Mutations in a minibinder designed against a bacterial nucleotidyltransferase domain protein

The starting design is a 65-residue minibinder that sets three helices and a loop against a bacterial nucleotidyltransferase domain protein. All complexes described here are computer models, and the outcomes drawn from them are predictions rather than measurements.

Target sequence: MEFGLKRIDLEYIIKTIEKFPEIEKAIIFGSRAKGNYKPGSDIDIAIYGEKINFDIVSKLHSNLEEKGPMPYFFDVVDVTHINHKELKEHIERVGKIIYSRIG

Starting binder sequence: MPSALRAKVEFMARYYRRRAERSRNPFLRRLYAERLRLLEDFLRHGRPPDDPGNRRYFERYILGY

Modelled complex:
């Protein structure tokens, strides 16, 4: 299990992200990337892309949390132009890439 | 404020309110709470934030720049 997730759940997350052409890269961060997660820990996902807007963030979040078969809560954050130094540094330090768009 | 913009900002505020209540990541809870405050201030006063970091977030996601 990577990130404390079944392979099928990680595959679902990646396939869902793939549906959004605006998303160029996605990273898991937080406790699941650090390895100190608990069974109920959130899945924290950072997304990158110059064309990402709030509609994409909210739709991805809904598709993962509301429509997905998984019992997890998600956080989805657009970090393309993030001005939060500590969060940006945390993601750079502990984040693990789970998706990159080929192109 | 145009009604379409108000509806968008109200939807965003509901989204961040739910995220601030549900997230177990303290960095993200603080981010969501700050974004919620900015959106609520805008609904109340009709003015974008003055500080550069919050101004850039607001312009990108609320105004669409």
């Amino acid at each position: 299990m990577e990130f404390g997730l079944k392979r099928i759940d990680l595959e679902y997350i990646i396939k869902t992200i793939e549906k959004f052409p605006e998303i160029e890269k996605a990273i898991i961060f937080g406790s699941r990337a650090k390895g100190n997660y608990k069974p109920g820990s959130d899945i924290d996902i950072a997304i990158y892309g110059e064309k990402i807007n709030f509609d994409i963030v909210s739709k991805l979040h809904s598709n993962l949390e509301e429509k997905g078969p998984m019992p997890y809560f998600f956080d989805v954050v657009d970090v393309t132009h993030i001005n939060h130094k500590e969060l940006k540094e945390h993601i750079e330090r502990v984040g693990k890439i789970i998706y990159s768009r080929i192109g | 404020m145009p009604s379409a913009l108000r509806a968008k900002v109200e939807f965003m505020a509901r989204y961040y309110r739910r995220r601030a209540e549900r997230s177990r990541n303290p960095f993200l809870r603080r981010l969501y709470a700050e974004r919620l405050r900015l959106l609520e201030d805008f609904l109340r006063h009709g003015r974008p934030p003055d500080d550069p970091g919050n101004r850039r977030y607001f312009e990108r996601y609320i105004l669409g720049y």

In the binder's first helix, Phe11, Met12, Tyr15 and Tyr16 gather around target Phe54. Binder Arg19, Ser23, Leu28 and Tyr32 converge on target Asp75, while the binder's loop residues Arg24 and Asn25 meet target Asp42 and Asp44. From the third helix, binder Arg60 and Tyr61 reach target Asp78. Each mutant is made from, and compared with, the best design so far, called the incumbent.

Tyr32Phe, in the second helix, is predicted to be tolerated, leaving the incumbent unchanged. The ring still rests against target Asp75 but has no hydroxyl to hydrogen-bond with it, which suggests that this bond is dispensable.

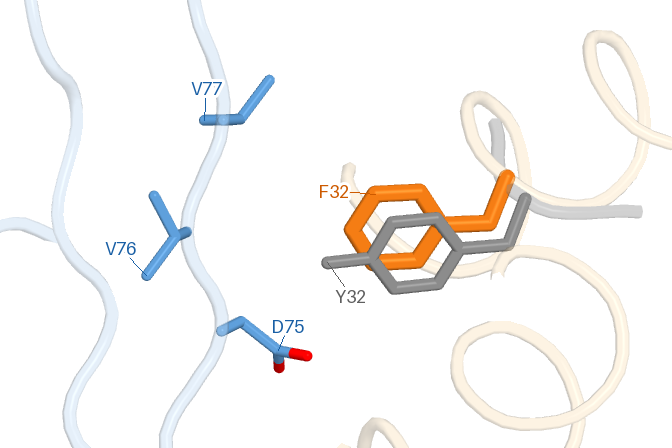
Tyr32Phe with target Asp75, Val76 and Val77; the old side chain is gray, the new one orange and target residues blue. The close-ups each come from a single predicted structure, whose polar contacts are dashed; the text counts only contacts that most of the models share.

Arg60Phe, in the third helix, ranks about level with the incumbent and is not kept. Phenylalanine preserves contact with target His81 but gives up a salt bridge to Asp78 and a hydrogen bond to the Ile52 backbone. A positive charge seems unnecessary here.

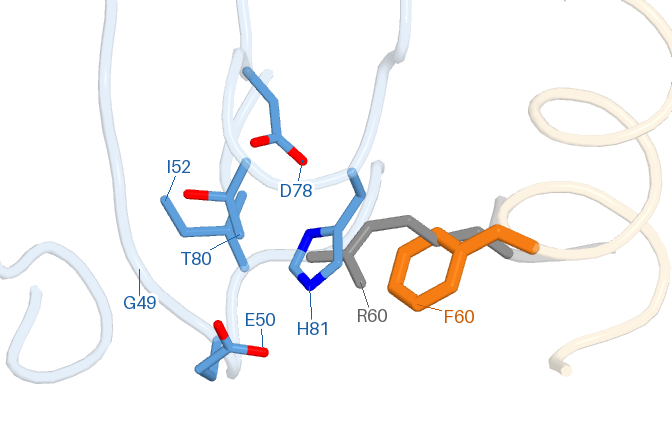
Arg60Phe beside target Ile52, Asp78 and His81.

Leu31Phe makes little difference to the ranking and is set aside. From the second helix, leucine touches target His84, whereas the larger ring also reaches Val77, Ile82 and Leu87. The broader hydrophobic contact brings no predicted benefit.

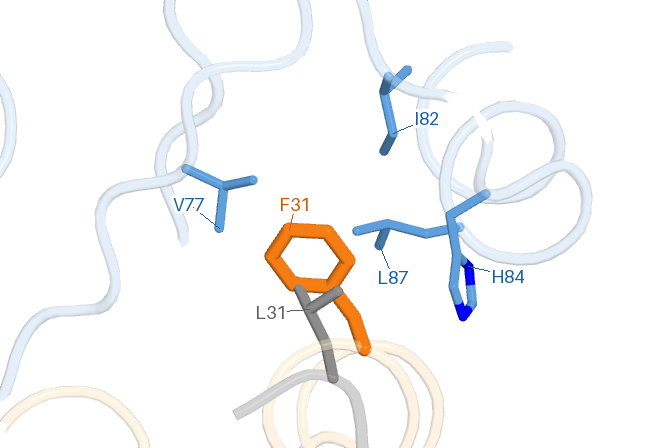
Leu31Phe among target Val77, Ile82, His84 and Leu87.

Arg22Leu with Asn25Lys is predicted to bind worse and is discarded. At the end of the first helix, leucine loses arginine's contact with target Phe73. In the loop, lysine replaces a hydrogen bond to target Asp44 with a salt bridge. Either the lost packing or the longer loop side chain could be responsible.

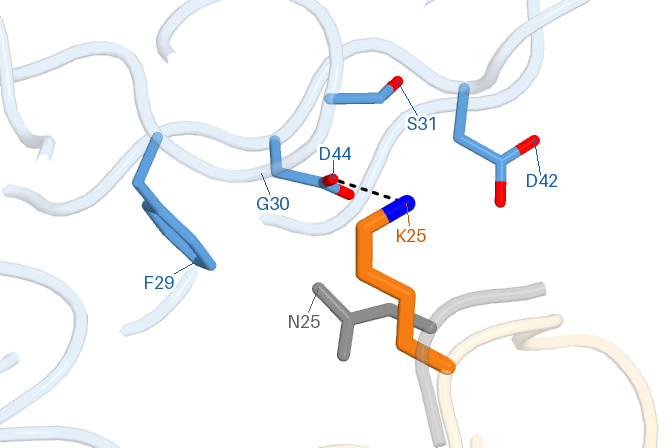
Asn25Lys near target Phe29, Asp42 and Asp44.

Glu34Ala with Arg60Tyr ranks about the same, so the incumbent stands. Alanine removes the second helix's glancing contact between Glu34 and target His84. Tyrosine forgoes the salt bridge to target Asp78 and hydrogen-bonds to His81 and the backbones of Glu50 and Ile52. The mutations may each be neutral or may offset one another.

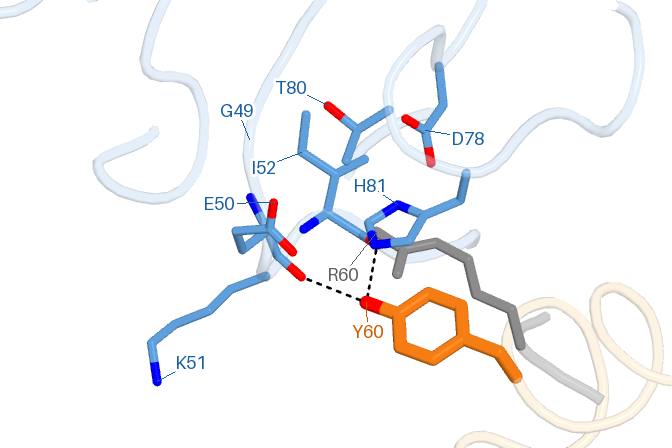
Arg60Tyr with target Glu50, Ile52, Asp78 and His81.

Phe11Met, in the first helix, is predicted to be tolerated but is not adopted. Methionine stays against target Phe54 and loses Ser58, suggesting that a flexible hydrophobic chain can stand in for the ring.

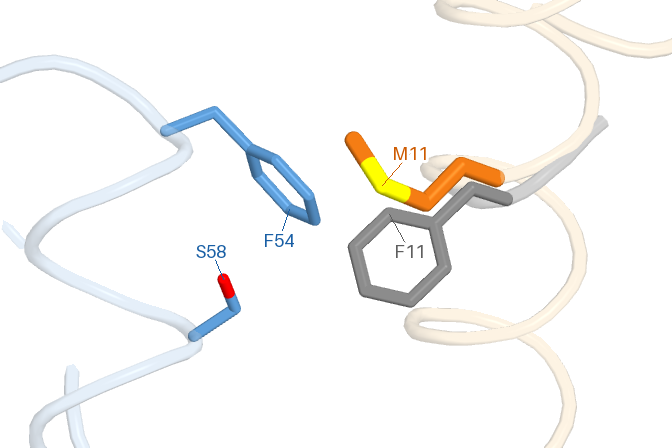
Phe11Met beside target Phe54 and Ser58.

With Tyr16Trp and Arg19Tyr, both in the first helix, the modelled interface deteriorates and the pair is dropped. Tryptophan maintains packing against target Phe54. The new tyrosine still touches target His61 but lacks arginine's salt bridge to Asp75 and its hydrogen bonds to His61 and the Phe74 backbone. Losing that network is a plausible cause, although the bulkier tryptophan may contribute.

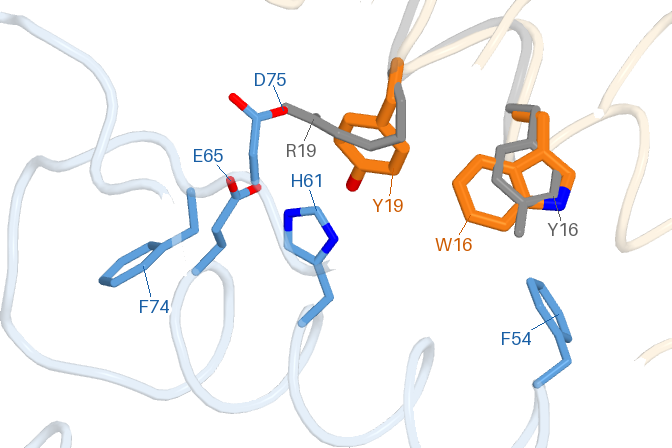
Tyr16Trp and Arg19Tyr with target Phe54, His61, Phe74 and Asp75.

Ser23Lys, in the loop, is predicted to be severely damaging and is rejected. Serine hydrogen-bonds to target Asp75, whereas lysine forms salt bridges with Asp42, Asp44 and Asp75. However, the hydrogen bonds from the binder's Arg24 backbone to target Asp42 and from binder Asn25 to target Asp44 disappear. Despite its complementary charge, the long side chain appears to unseat its neighbours.

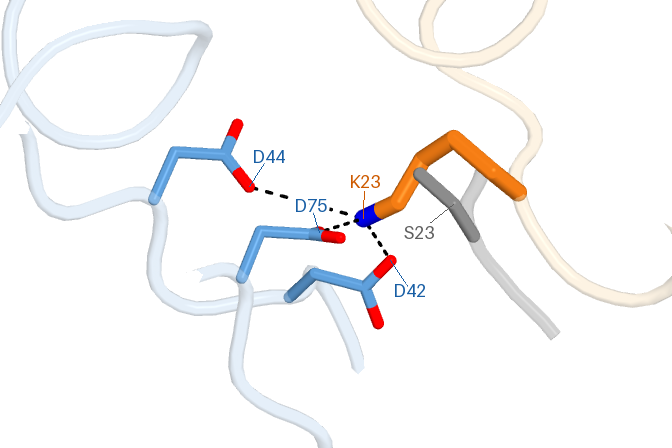
Ser23Lys among target Asp42, Asp44 and Asp75.

Phe27Gly with Arg60Tyr is predicted to bind better and becomes the incumbent. In the second helix, glycine gives up the ring's packing against target Glu86 and only grazes Leu87. Tyrosine loses the salt bridge to target Asp78, lies against Ile52 and His81, and hydrogen-bonds to the Glu50 and Ile52 backbones. Since Arg60Tyr brings no gain alongside Glu34Ala, removing the Phe27 ring may matter, but neither mutation is tested alone.

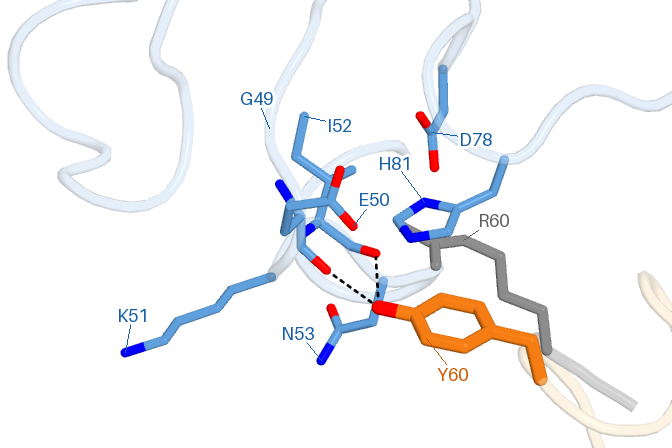
Arg60Tyr near target Glu50, Ile52, Asn53, Asp78 and His81.

Glu59Ala leaves the ranking essentially unchanged and is not retained. Neither side chain at this third-helix position contacts the target consistently, which probably explains the indifference.

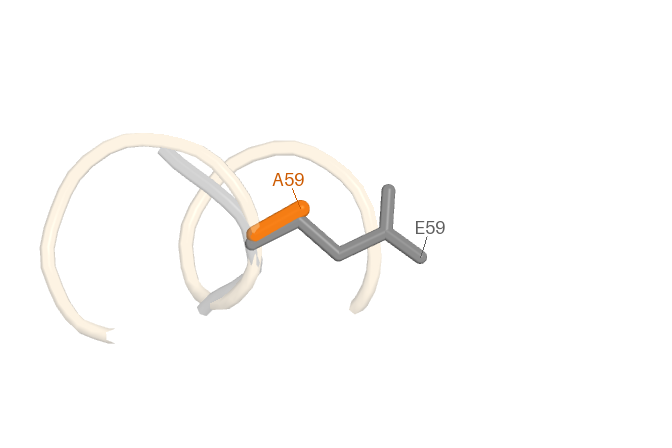
Glu59Ala, with no target residue near enough to be drawn.

With Tyr57Trp, in the third helix, the modelled interface improves, and this mutant takes over as incumbent. Tyrosine has no persistent target contact, and the larger indole only brushes target His81. So slight a contact does not explain the gain.

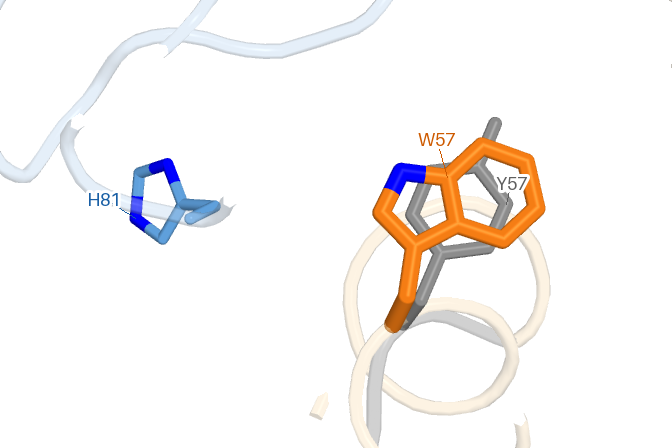
Tyr57Trp beside target His81.

Gly27Tyr with Leu28Lys ranks far lower and is discarded. The mutant cannot be placed reliably on the target, so its contacts are unknown. In the incumbent, binder Gly27 grazes target Leu87, and binder Leu28 nestles against target Phe29, Asp75 and Val77. A charge may be costly in that partly hydrophobic site, though restoring a ring at binder position 27 could also hurt.

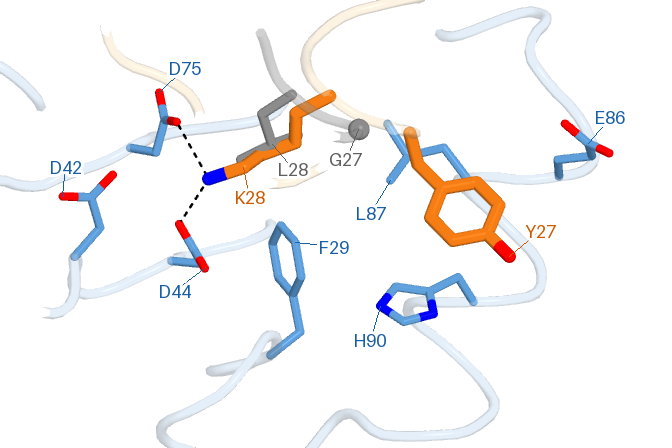
Gly27Tyr and Leu28Lys with target Phe29, Asp75, Glu86 and Leu87.

Ser23Asn with Tyr61Arg is predicted to bind far worse and is not kept. No trustworthy binding arrangement emerges. The pair enlarges the loop residue that bonds to target Asp75 and removes a third-helix tyrosine that lies against target Asn53, Phe54 and His81 while hydrogen-bonding to Asp78. Loop crowding, lost aromatic packing or both may be at fault.

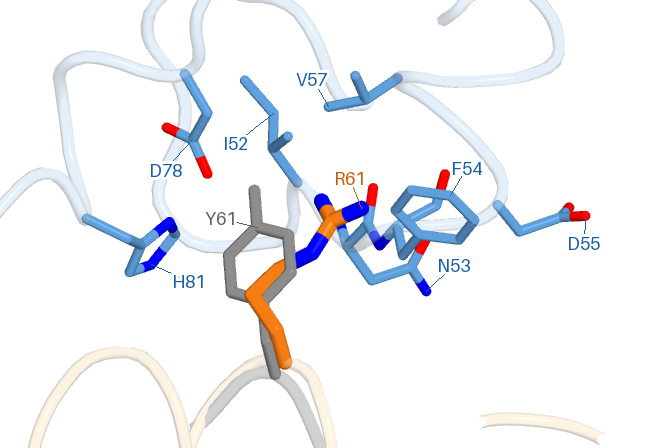
Tyr61Arg, overlaid on the incumbent's pose, with target Asn53, Phe54, Asp78 and His81.

Tyr15Phe with Arg35His is predicted to be tolerated, without displacing the incumbent. Phenylalanine keeps the first helix's contacts with target Phe54, Val57, Ser58 and His61, implying that the ring matters more than the hydroxyl. In the second helix, histidine, like arginine, only skims target Ile82.

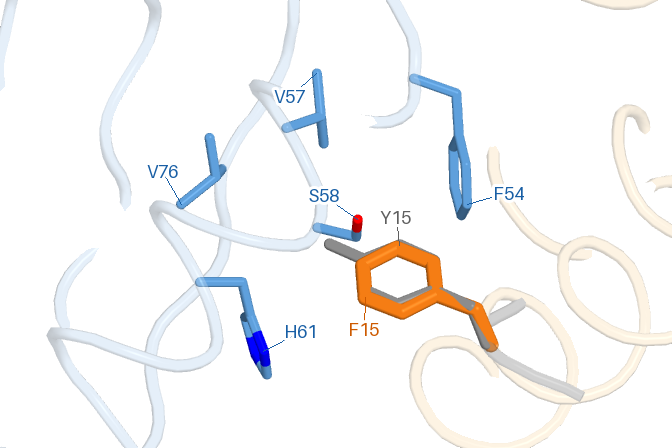
Tyr15Phe among target Phe54, Val57, Ser58 and His61.

Ser23Lys with Leu28Ile ranks far below the incumbent and is dropped. Isoleucine keeps target Phe29 and Asp75 and exchanges Val77 for Asp44 and Leu87. Lysine again pairs with the target's aspartates, and binder Arg24 and Asn25 again lose their hydrogen bonds to them. Given its effect alone, Ser23Lys is probably enough to account for the decline.

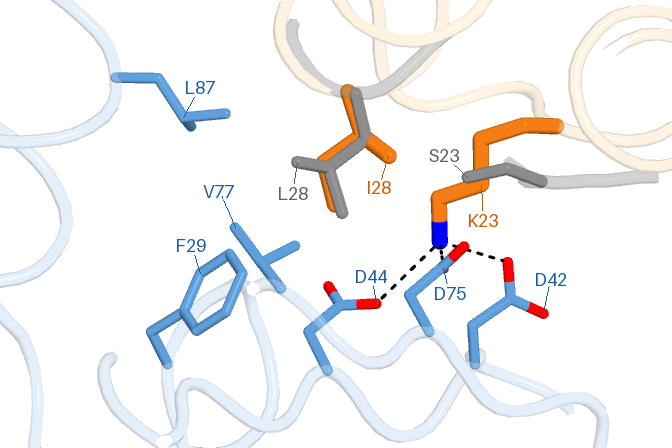
Ser23Lys and Leu28Ile with target Phe29, Asp42, Asp44, Asp75, Val77 and Leu87.

With Leu28Gln and Tyr61Leu, the modelled interface deteriorates sharply and the incumbent stays. The binder's placement becomes too uncertain to assign contacts. Glutamine puts a polar amide where leucine meets target Phe29 and Val77, and Tyr61Leu removes both an aromatic ring and the hydroxyl that bonds to target Asp78. Their effects cannot be separated.

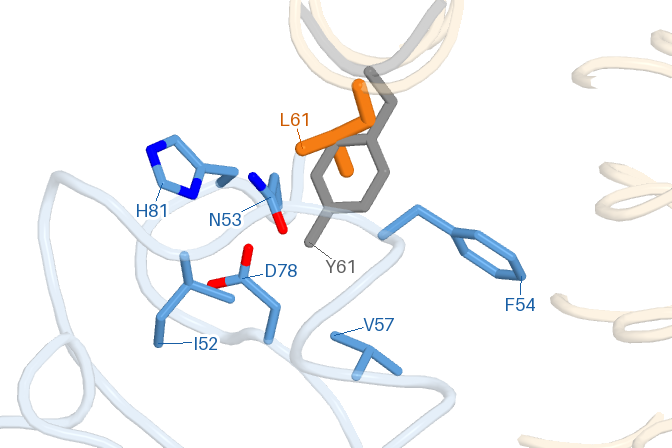
Tyr61Leu, overlaid on the incumbent's pose, with target Asn53, Phe54, Asp78 and His81.

Arg24Lys ranks alongside the incumbent and is not carried forward. This loop residue retains its packing and backbone hydrogen bond with target Asp42 and adds a bond to the target's Gly40 backbone. A contact made through the main chain plausibly accommodates either long, basic side chain.

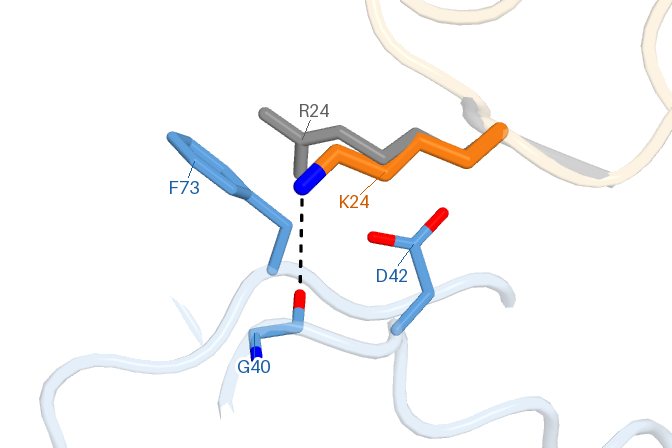
Arg24Lys near target Gly40, Asp42 and Phe73.

The best design overall carries Phe27Gly, Tyr57Trp and Arg60Tyr. It ranks far higher than the starting design, and its interface is predicted with confidence.

Final binder sequence: MPSALRAKVEFMARYYRRRAERSRNPGLRRLYAERLRLLEDFLRHGRPPDDPGNRRWFEYYILGY

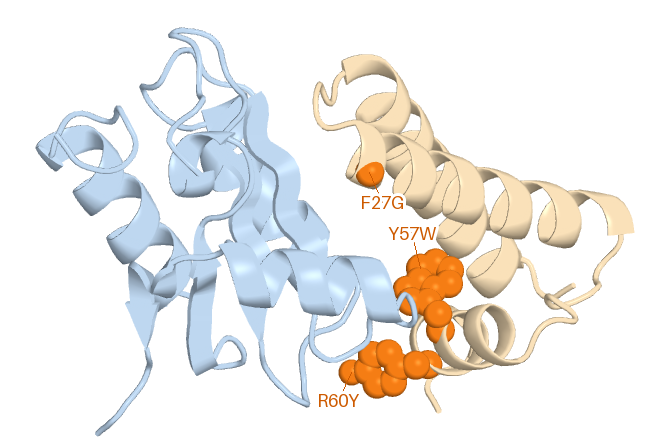
The final complex, with the target pale blue, the binder pale orange and side chains that differ from the start as orange spheres.

The predictions favor a binder that covers target Phe54 with hydrophobic side chains and meets the target's Asp42, Asp44 and Asp75 with well-fitted polar groups. Binder positions 11, 12, 15 and 16 supply the cover, with methionine accepted at 11 and phenylalanine at 15. Binder Arg19, a small Ser23, arginine or lysine at 24, and Asn25 supply the polar network, supported by an aromatic ring at 32. Hydrophobic Leu28 and aromatic Tyr61 also appear worth keeping in the binder, although the evidence for them, as for Arg19 and Asn25, comes from paired mutations.

The favored binder also combines glycine at 27 with tyrosine at 60 and has tryptophan at 57. The clearest thing to avoid is lysine at 23, and polar or charged residues at 28 are suspect. In these models, added salt bridges do not make up for disturbing the loop's existing hydrogen bonds.